Changing a nanobody against a Pseudomonas DUF922 protein

The target was a DUF922 domain-containing protein from Pseudomonas.

Target sequence, possibly a single domain: MRGIWLLLALTPLALAAEPVSSTVREQHYLVYGRTIEEIRRSIGERSPVRNAHSAFGGATETHYSASYRLVPVAETQCLLKDAAVKAESVVTLPQLAPGTLPPAVSAEWRRYYLALRAHEYQHVESARASARVAQQWLAGLQLSGPCHAARPRVRAAIEARIRMLDERDRLLDSMTDHGRSQGAELDLRIR

Starting nanobody, numbered sequentially along the chain: QVQLQESGGGLVQAGGSLRLSCAASGTDISKYAMGWYRQAPGKQREWVAGITSDGYPMYADFVKGRFTISRDNAKNTVFLQMNSLKPEDTAVYYCNRFEAGKPSRDNPWGKGTQVTVSS

All structures and changes in binding described here came from prediction, and none from measurement.

1. Tyr56Glu, in the binder's CDR2, gave a predicted loss against the starting design. The tyrosine had rested against the target's Arg168. Glutamate could in principle pair with that arginine, but here it only grazed it. Binder residues Pro57 and Met58 picked up contacts with Arg168, which apparently did not make up for the ring.

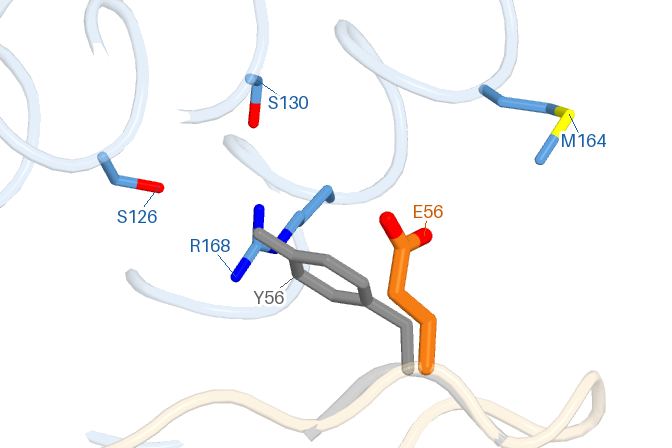
Tyr56Glu near the target's Ser126, Ser130, Met164 and Arg168, with the old side chain gray, the new one orange and target residues blue. Dashes in these pictures mark polar contacts in a single prediction; the text counts only contacts that most of the models share.

2. Tyr56Asp left predicted binding about level, so the start remained the working design. The shorter acid kept the packing against the target's Arg168 and added a salt bridge to it, while the binder's Met58 also met the arginine. A charge pair seemed able to replace the ring without bettering it.

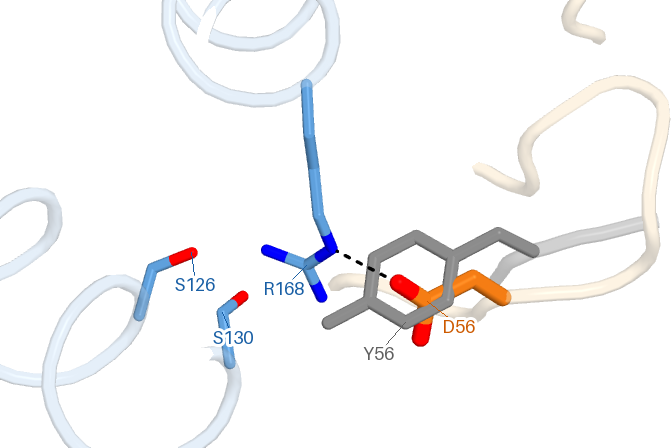
Tyr56Asp with the target's Ser126, Ser130 and Arg168.

3. The variant Ala33Ile/Arg105His was predicted to bind more weakly. In CDR1, Ala33 had sat against the target's Leu171; in CDR3, Arg105 had formed a salt bridge with the target's Asp177. The variant could not be placed reliably. Crowding by isoleucine and loss of charge with histidine were both plausible causes.

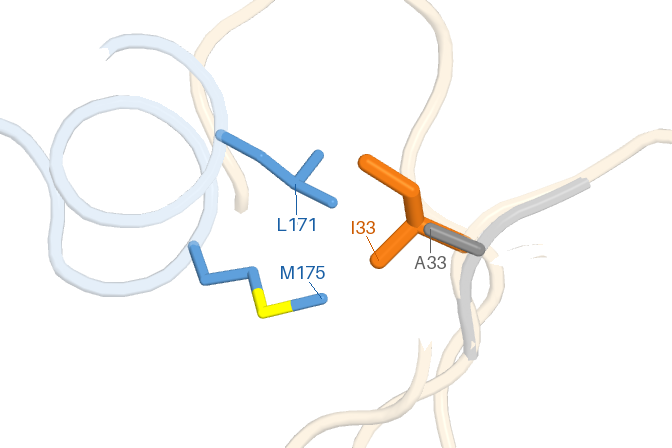
Ala33Ile, overlaid on the earlier design's pose, with the target's Leu171 and Met175.

4. Tyr56Arg brought a predicted loss. No dependable arrangement of the complex emerged, so the new contacts were unknown. Putting a positive side chain where tyrosine had touched the target's Arg168 probably caused repulsion.

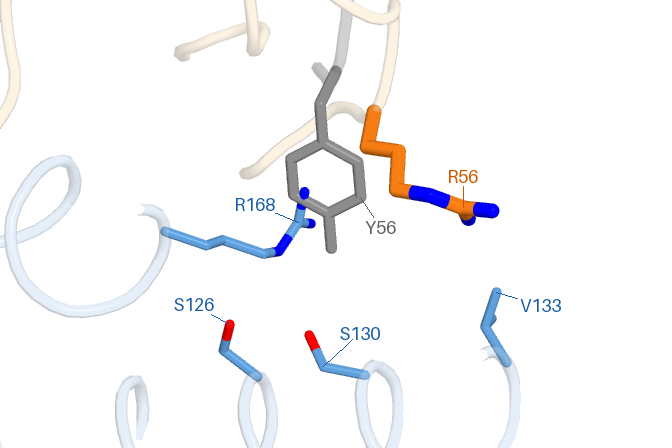
Tyr56Arg with the target's Ser126, Ser130, Val133 and Arg168.

5. With Tyr56Glu/Arg105Tyr, predicted binding was essentially unchanged, and the start was kept. This time Glu56 did form a salt bridge with the target's Arg168. Tyr105 found no stable partner, giving up the bridge to the target's Asp177 but also removing a positive charge near its Arg180. These effects may have offset one another, though the contacts did not show why Glu56 paired only here.

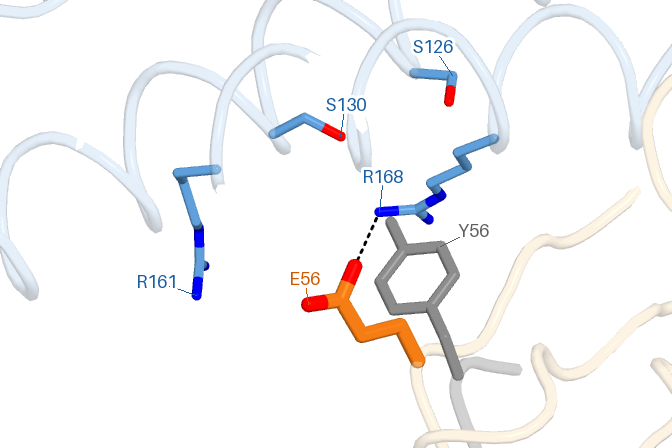
Tyr56Glu with the target's Ser126, Ser130, Arg161 and Arg168.

6. A large predicted loss followed Gly50Arg/Thr52Trp. Both CDR2 residues had been at the edge of contact, Gly50 with the target's Met175 and Thr52 with its Arg168 and Leu171. The variant had no trustworthy docked structure. The much larger side chains probably lacked room, but neither could be blamed individually.

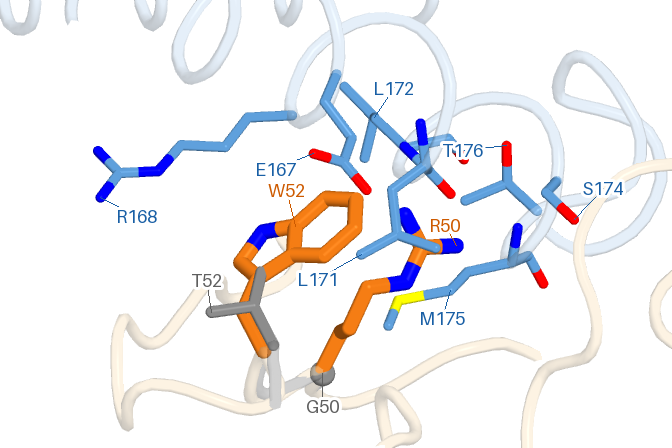
Gly50Arg/Thr52Trp, overlaid on the earlier pose, with target residues including Arg168, Leu171 and Met175.

7. Met34Arg/Ser53Thr was predicted to bind more tightly and became the working design. In CDR1, Arg34 only brushed the target's Met175, as methionine had. In CDR2, Thr53 came lightly against the target's Glu167, where serine had made no lasting contact. Elsewhere, the binder's Trp47 gained packing with the target's Gln122, and its Asp54 with Met164, while its Ser104 lost its contacts. The benefit may have come from a small resettling of the interface, and could not be assigned to either change.

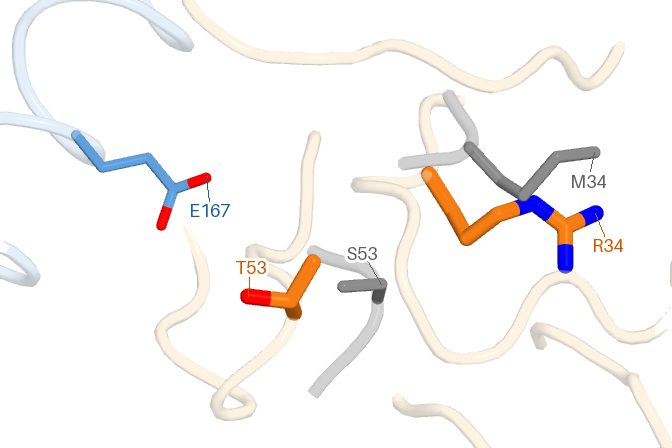
Met34Arg/Ser53Thr with the target's Glu167.

8. Ser104Ala, in CDR3, made no clear difference to predicted binding and was not adopted. Serine had no stable contact in the working design, and alanine merely skimmed the target's Ser174 and Met175. The binder's Glu99 gained a backbone hydrogen bond to Ser174. The serine hydroxyl appeared dispensable.

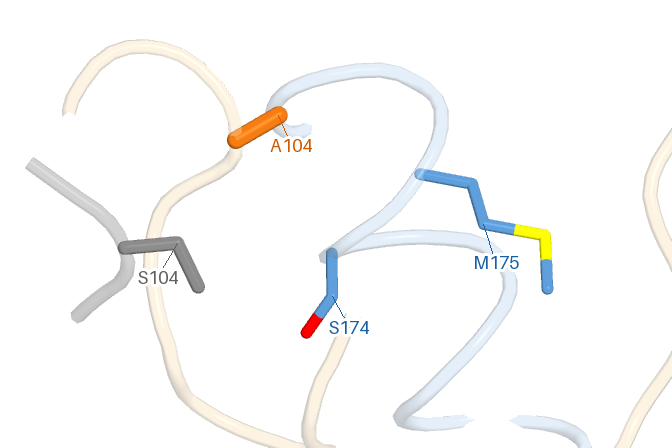
Ser104Ala with the target's Ser174 and Met175, the old binder overlaid on the new pose.

9. Glu99Ile/Ser104Ala produced a predicted gain, and both changes entered the working design. Ile99, like the glutamate, lay only loosely against the target's Leu171 and Ser174. Ala104, however, now made a backbone-to-backbone hydrogen bond with Ser174, and the binder's Arg105 added packing against the target's Asp177. Since Ser104Ala alone had been neutral, the change at 99 seemed necessary, at least in this pairing. Replacing a charge beside a leucine may have helped CDR3 settle.

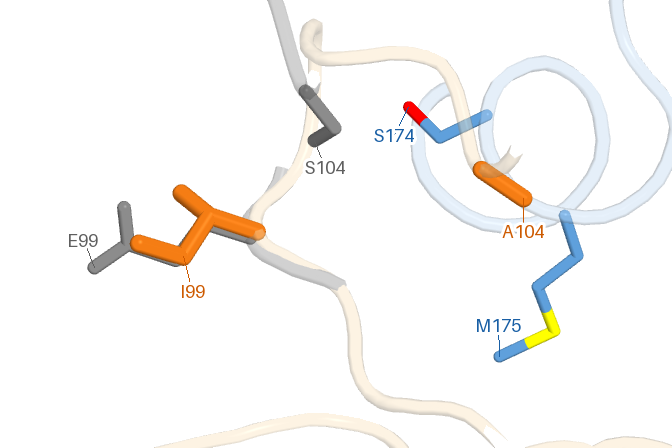
Glu99Ile/Ser104Ala with the target's Ser174 and Met175, the old binder overlaid on the new pose.

10. Phe98Val, also in CDR3, was predicted to tighten binding and was carried forward. Phenylalanine had leaned on the target's Met175, whereas the smaller valine met both Ser174 and Met175. In CDR2, Thr53 gained a hydrogen bond to the target's Glu167, and Met58 traded contact with the target's Met175 for Arg168. Removing the ring may have let the binder sit closer to this helical surface while keeping a nonpolar contact.

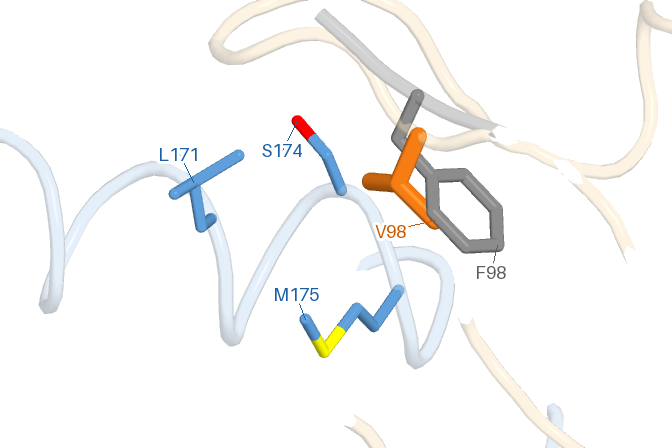
Phe98Val with the target's Leu171, Ser174 and Met175.

11. Ala33Tyr caused a large predicted loss. Tyrosine kept alanine's contact with the target's Leu171 and added a hydrogen bond to its Glu167. Yet the binder's Thr52 lost the packing it had by then acquired against the target's Arg168 and Leu171, and the binder's Trp47 came away from Gln122. Despite new contacts from the binder's Met58 and Val98, the bulky ring seemed to disturb the fit. A new hydrogen bond did not guarantee improvement.

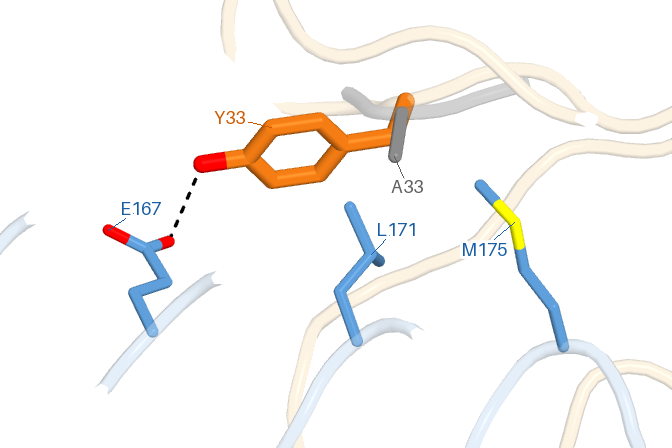
Ala33Tyr with the target's Glu167, Leu171 and Met175.

12. The variant Gly50Asp/Ile99Val was predicted to bind far more weakly. Gly50 had been close to the target's Met175, and Ile99 by now had a backbone hydrogen bond to its Ser174. The variant's placement was too uncertain to read. Valine could in principle keep a backbone bond, so a charge forced against methionine was the likelier cause, although the changes were not separated.

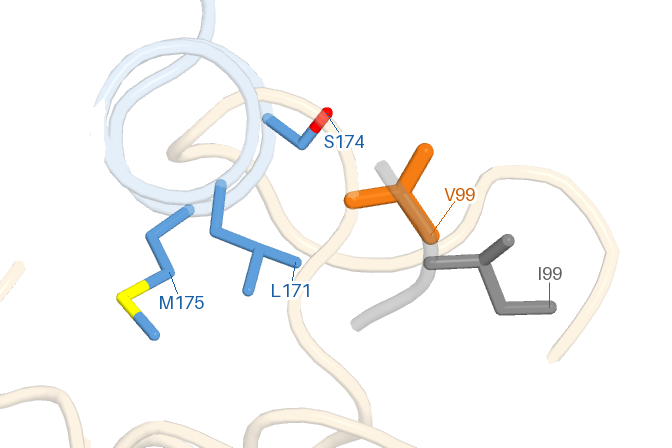
Ile99Val, overlaid on the earlier pose, with the target's Leu171, Ser174 and Met175.

13. For Ala104Gln, the prediction hardly moved, and alanine stayed. Glutamine made only glancing contact with the target's Ser174 and Met175, and the backbone hydrogen bonds from binder positions 102 and 104 to Ser174 disappeared. Those individual bonds thus seemed less than essential.

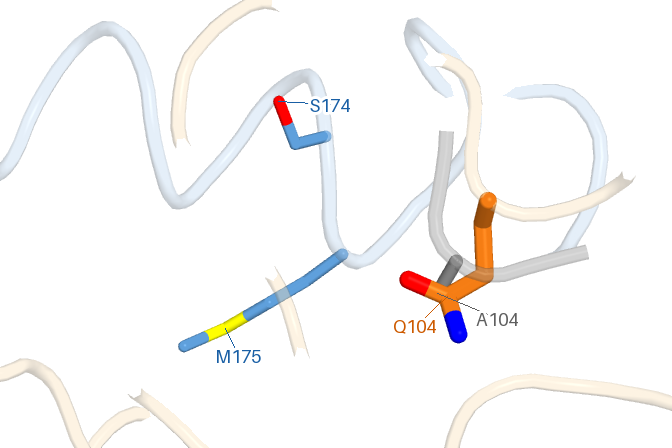
Ala104Gln with the target's Ser174 and Met175.

14. Asp54Tyr/Lys102Asn led to a large predicted loss. In CDR2, Asp54 had lain against the target's Met164 and formed a salt bridge with its Arg168. In CDR3, Lys102 had bonded to the target's Ser174 through the backbone. No reliable complex was obtained. Tyrosine could not keep the salt bridge, which made it the more obvious suspect, but an effect of asparagine on the loop could not be excluded.

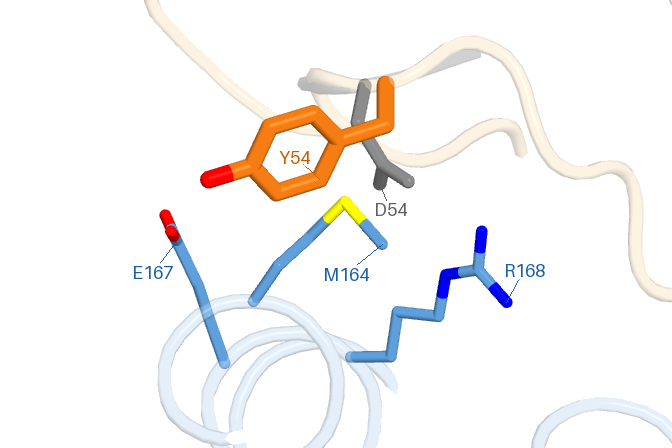
Asp54Tyr, overlaid on the earlier pose, with the target's Met164, Glu167 and Arg168.

15. Predicted binding fell sharply with Ile51Phe/Thr52Trp, both in CDR2. Phe51 remained as marginal to the target's Met175 as isoleucine had been. Trp52 kept threonine's contacts with the target's Arg168 and Leu171 and reached Leu172 as well. Meanwhile, binder residues Trp47, Thr53 and Asp54 lost their holds on the target's Leu172, Glu167 and Met164, respectively. Tryptophan may have displaced its neighbours, consistent with variant 6, though it was never tried alone.

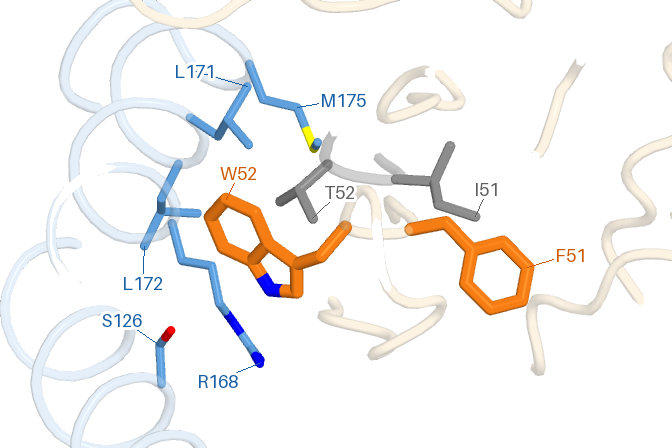
Ile51Phe/Thr52Trp with the target's Ser126, Arg168, Leu171, Leu172 and Met175.

16. Ile99Leu was neutral for predicted binding, and isoleucine was retained. Leucine preserved the backbone hydrogen bond to the target's Ser174, although the binder's Thr53 lost its bond to the target's Glu167. The exact branching of this nonpolar side chain appeared to matter little.

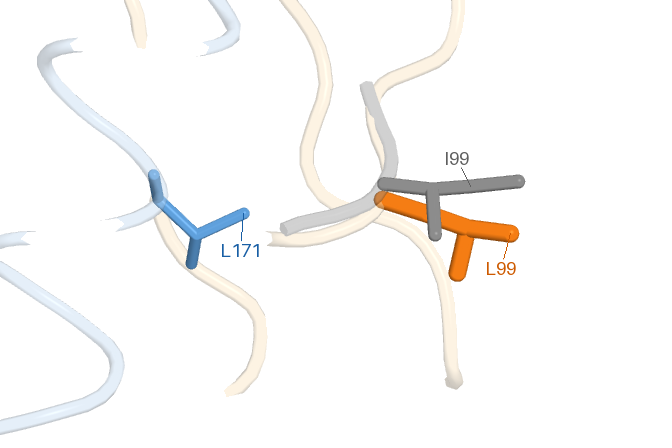
Ile99Leu with the target's Leu171.

17. Met58Phe, in CDR2, yielded a predicted gain and joined the working design. Methionine had touched the target's Arg168 and Leu172. Phenylalanine left the arginine, kept Leu172 and added the target's Ser126 and Met175. A broad, rigid ring probably covered this largely nonpolar patch better than a flexible chain did.

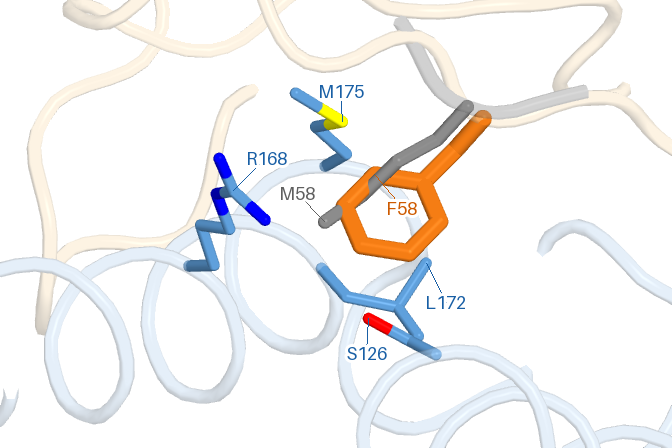
Met58Phe with the target's Ser126, Arg168, Leu172 and Met175.

18. Gly101Pro, in CDR3, left the prediction much as it was and was not taken up. Proline kept glycine's backbone hydrogen bond to the target's Ser174, while the one from the binder's Ile99 was lost. The loop seemed to tolerate stiffening here without profiting from it.

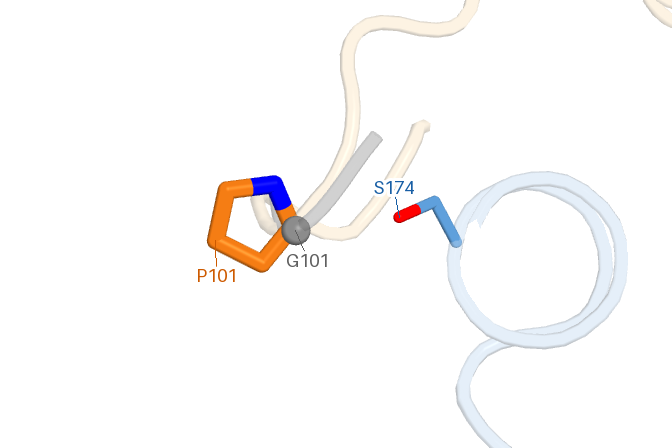
Gly101Pro with the target's Ser174.

The best design overall was variant 17, carrying Met34Arg/Ser53Thr/Met58Phe/Phe98Val/Glu99Ile/Ser104Ala. It showed a large predicted gain over the start, and its interface was modelled with confidence.

Final sequence: QVQLQESGGGLVQAGGSLRLSCAASGTDISKYARGWYRQAPGKQREWVAGITTDGYPFYADFVKGRFTISRDNAKNTVFLQMNSLKPEDTAVYYCNRVIAGKPARDNPWGKGTQVTVSS

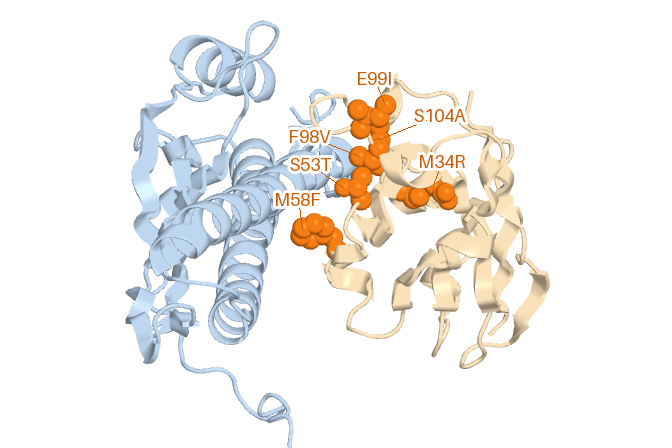
The whole final complex, with the target pale blue, the binder pale orange and side chains that differ from the start as orange spheres.

The predictions favored nonpolar cover, of the right size, over the target's helical Leu171, Leu172 and Met175. On the binder, this meant an aromatic ring at 58, a compact valine at 98, and small residues such as Ala33 and Ala100 against Leu171. Framework residues Tyr37 and Trp47, which were never varied, also carried the interface. Both lay against the target's Met175; Tyr37 bonded to its backbone, and Trp47 spread across neighbouring target residues and made a backbone bond with Ser181.

Around that patch, the favored design matched the target's polar groups. The target's Arg168 was met by the binder's Asp54 and Tyr56, with aspartate an acceptable substitute at 56, and the target's Glu167 by the binder's Thr53. CDR3 held the target's Ser174 through backbone hydrogen bonds, with isoleucine or leucine suiting position 99 and some latitude at 101 and 104. The binder's Arg105 paired with the target's Asp177, though it was not shown to be indispensable.

The predictions argued against a positive charge at binder position 56, or glutamate there on its own, and against bulk at 33. Variants that enlarged Gly50 or Thr52, or replaced Asp54, also fared much worse, although each carried another change. Overall, they favored side chains that fitted the available space without costing their neighbours contact with the target.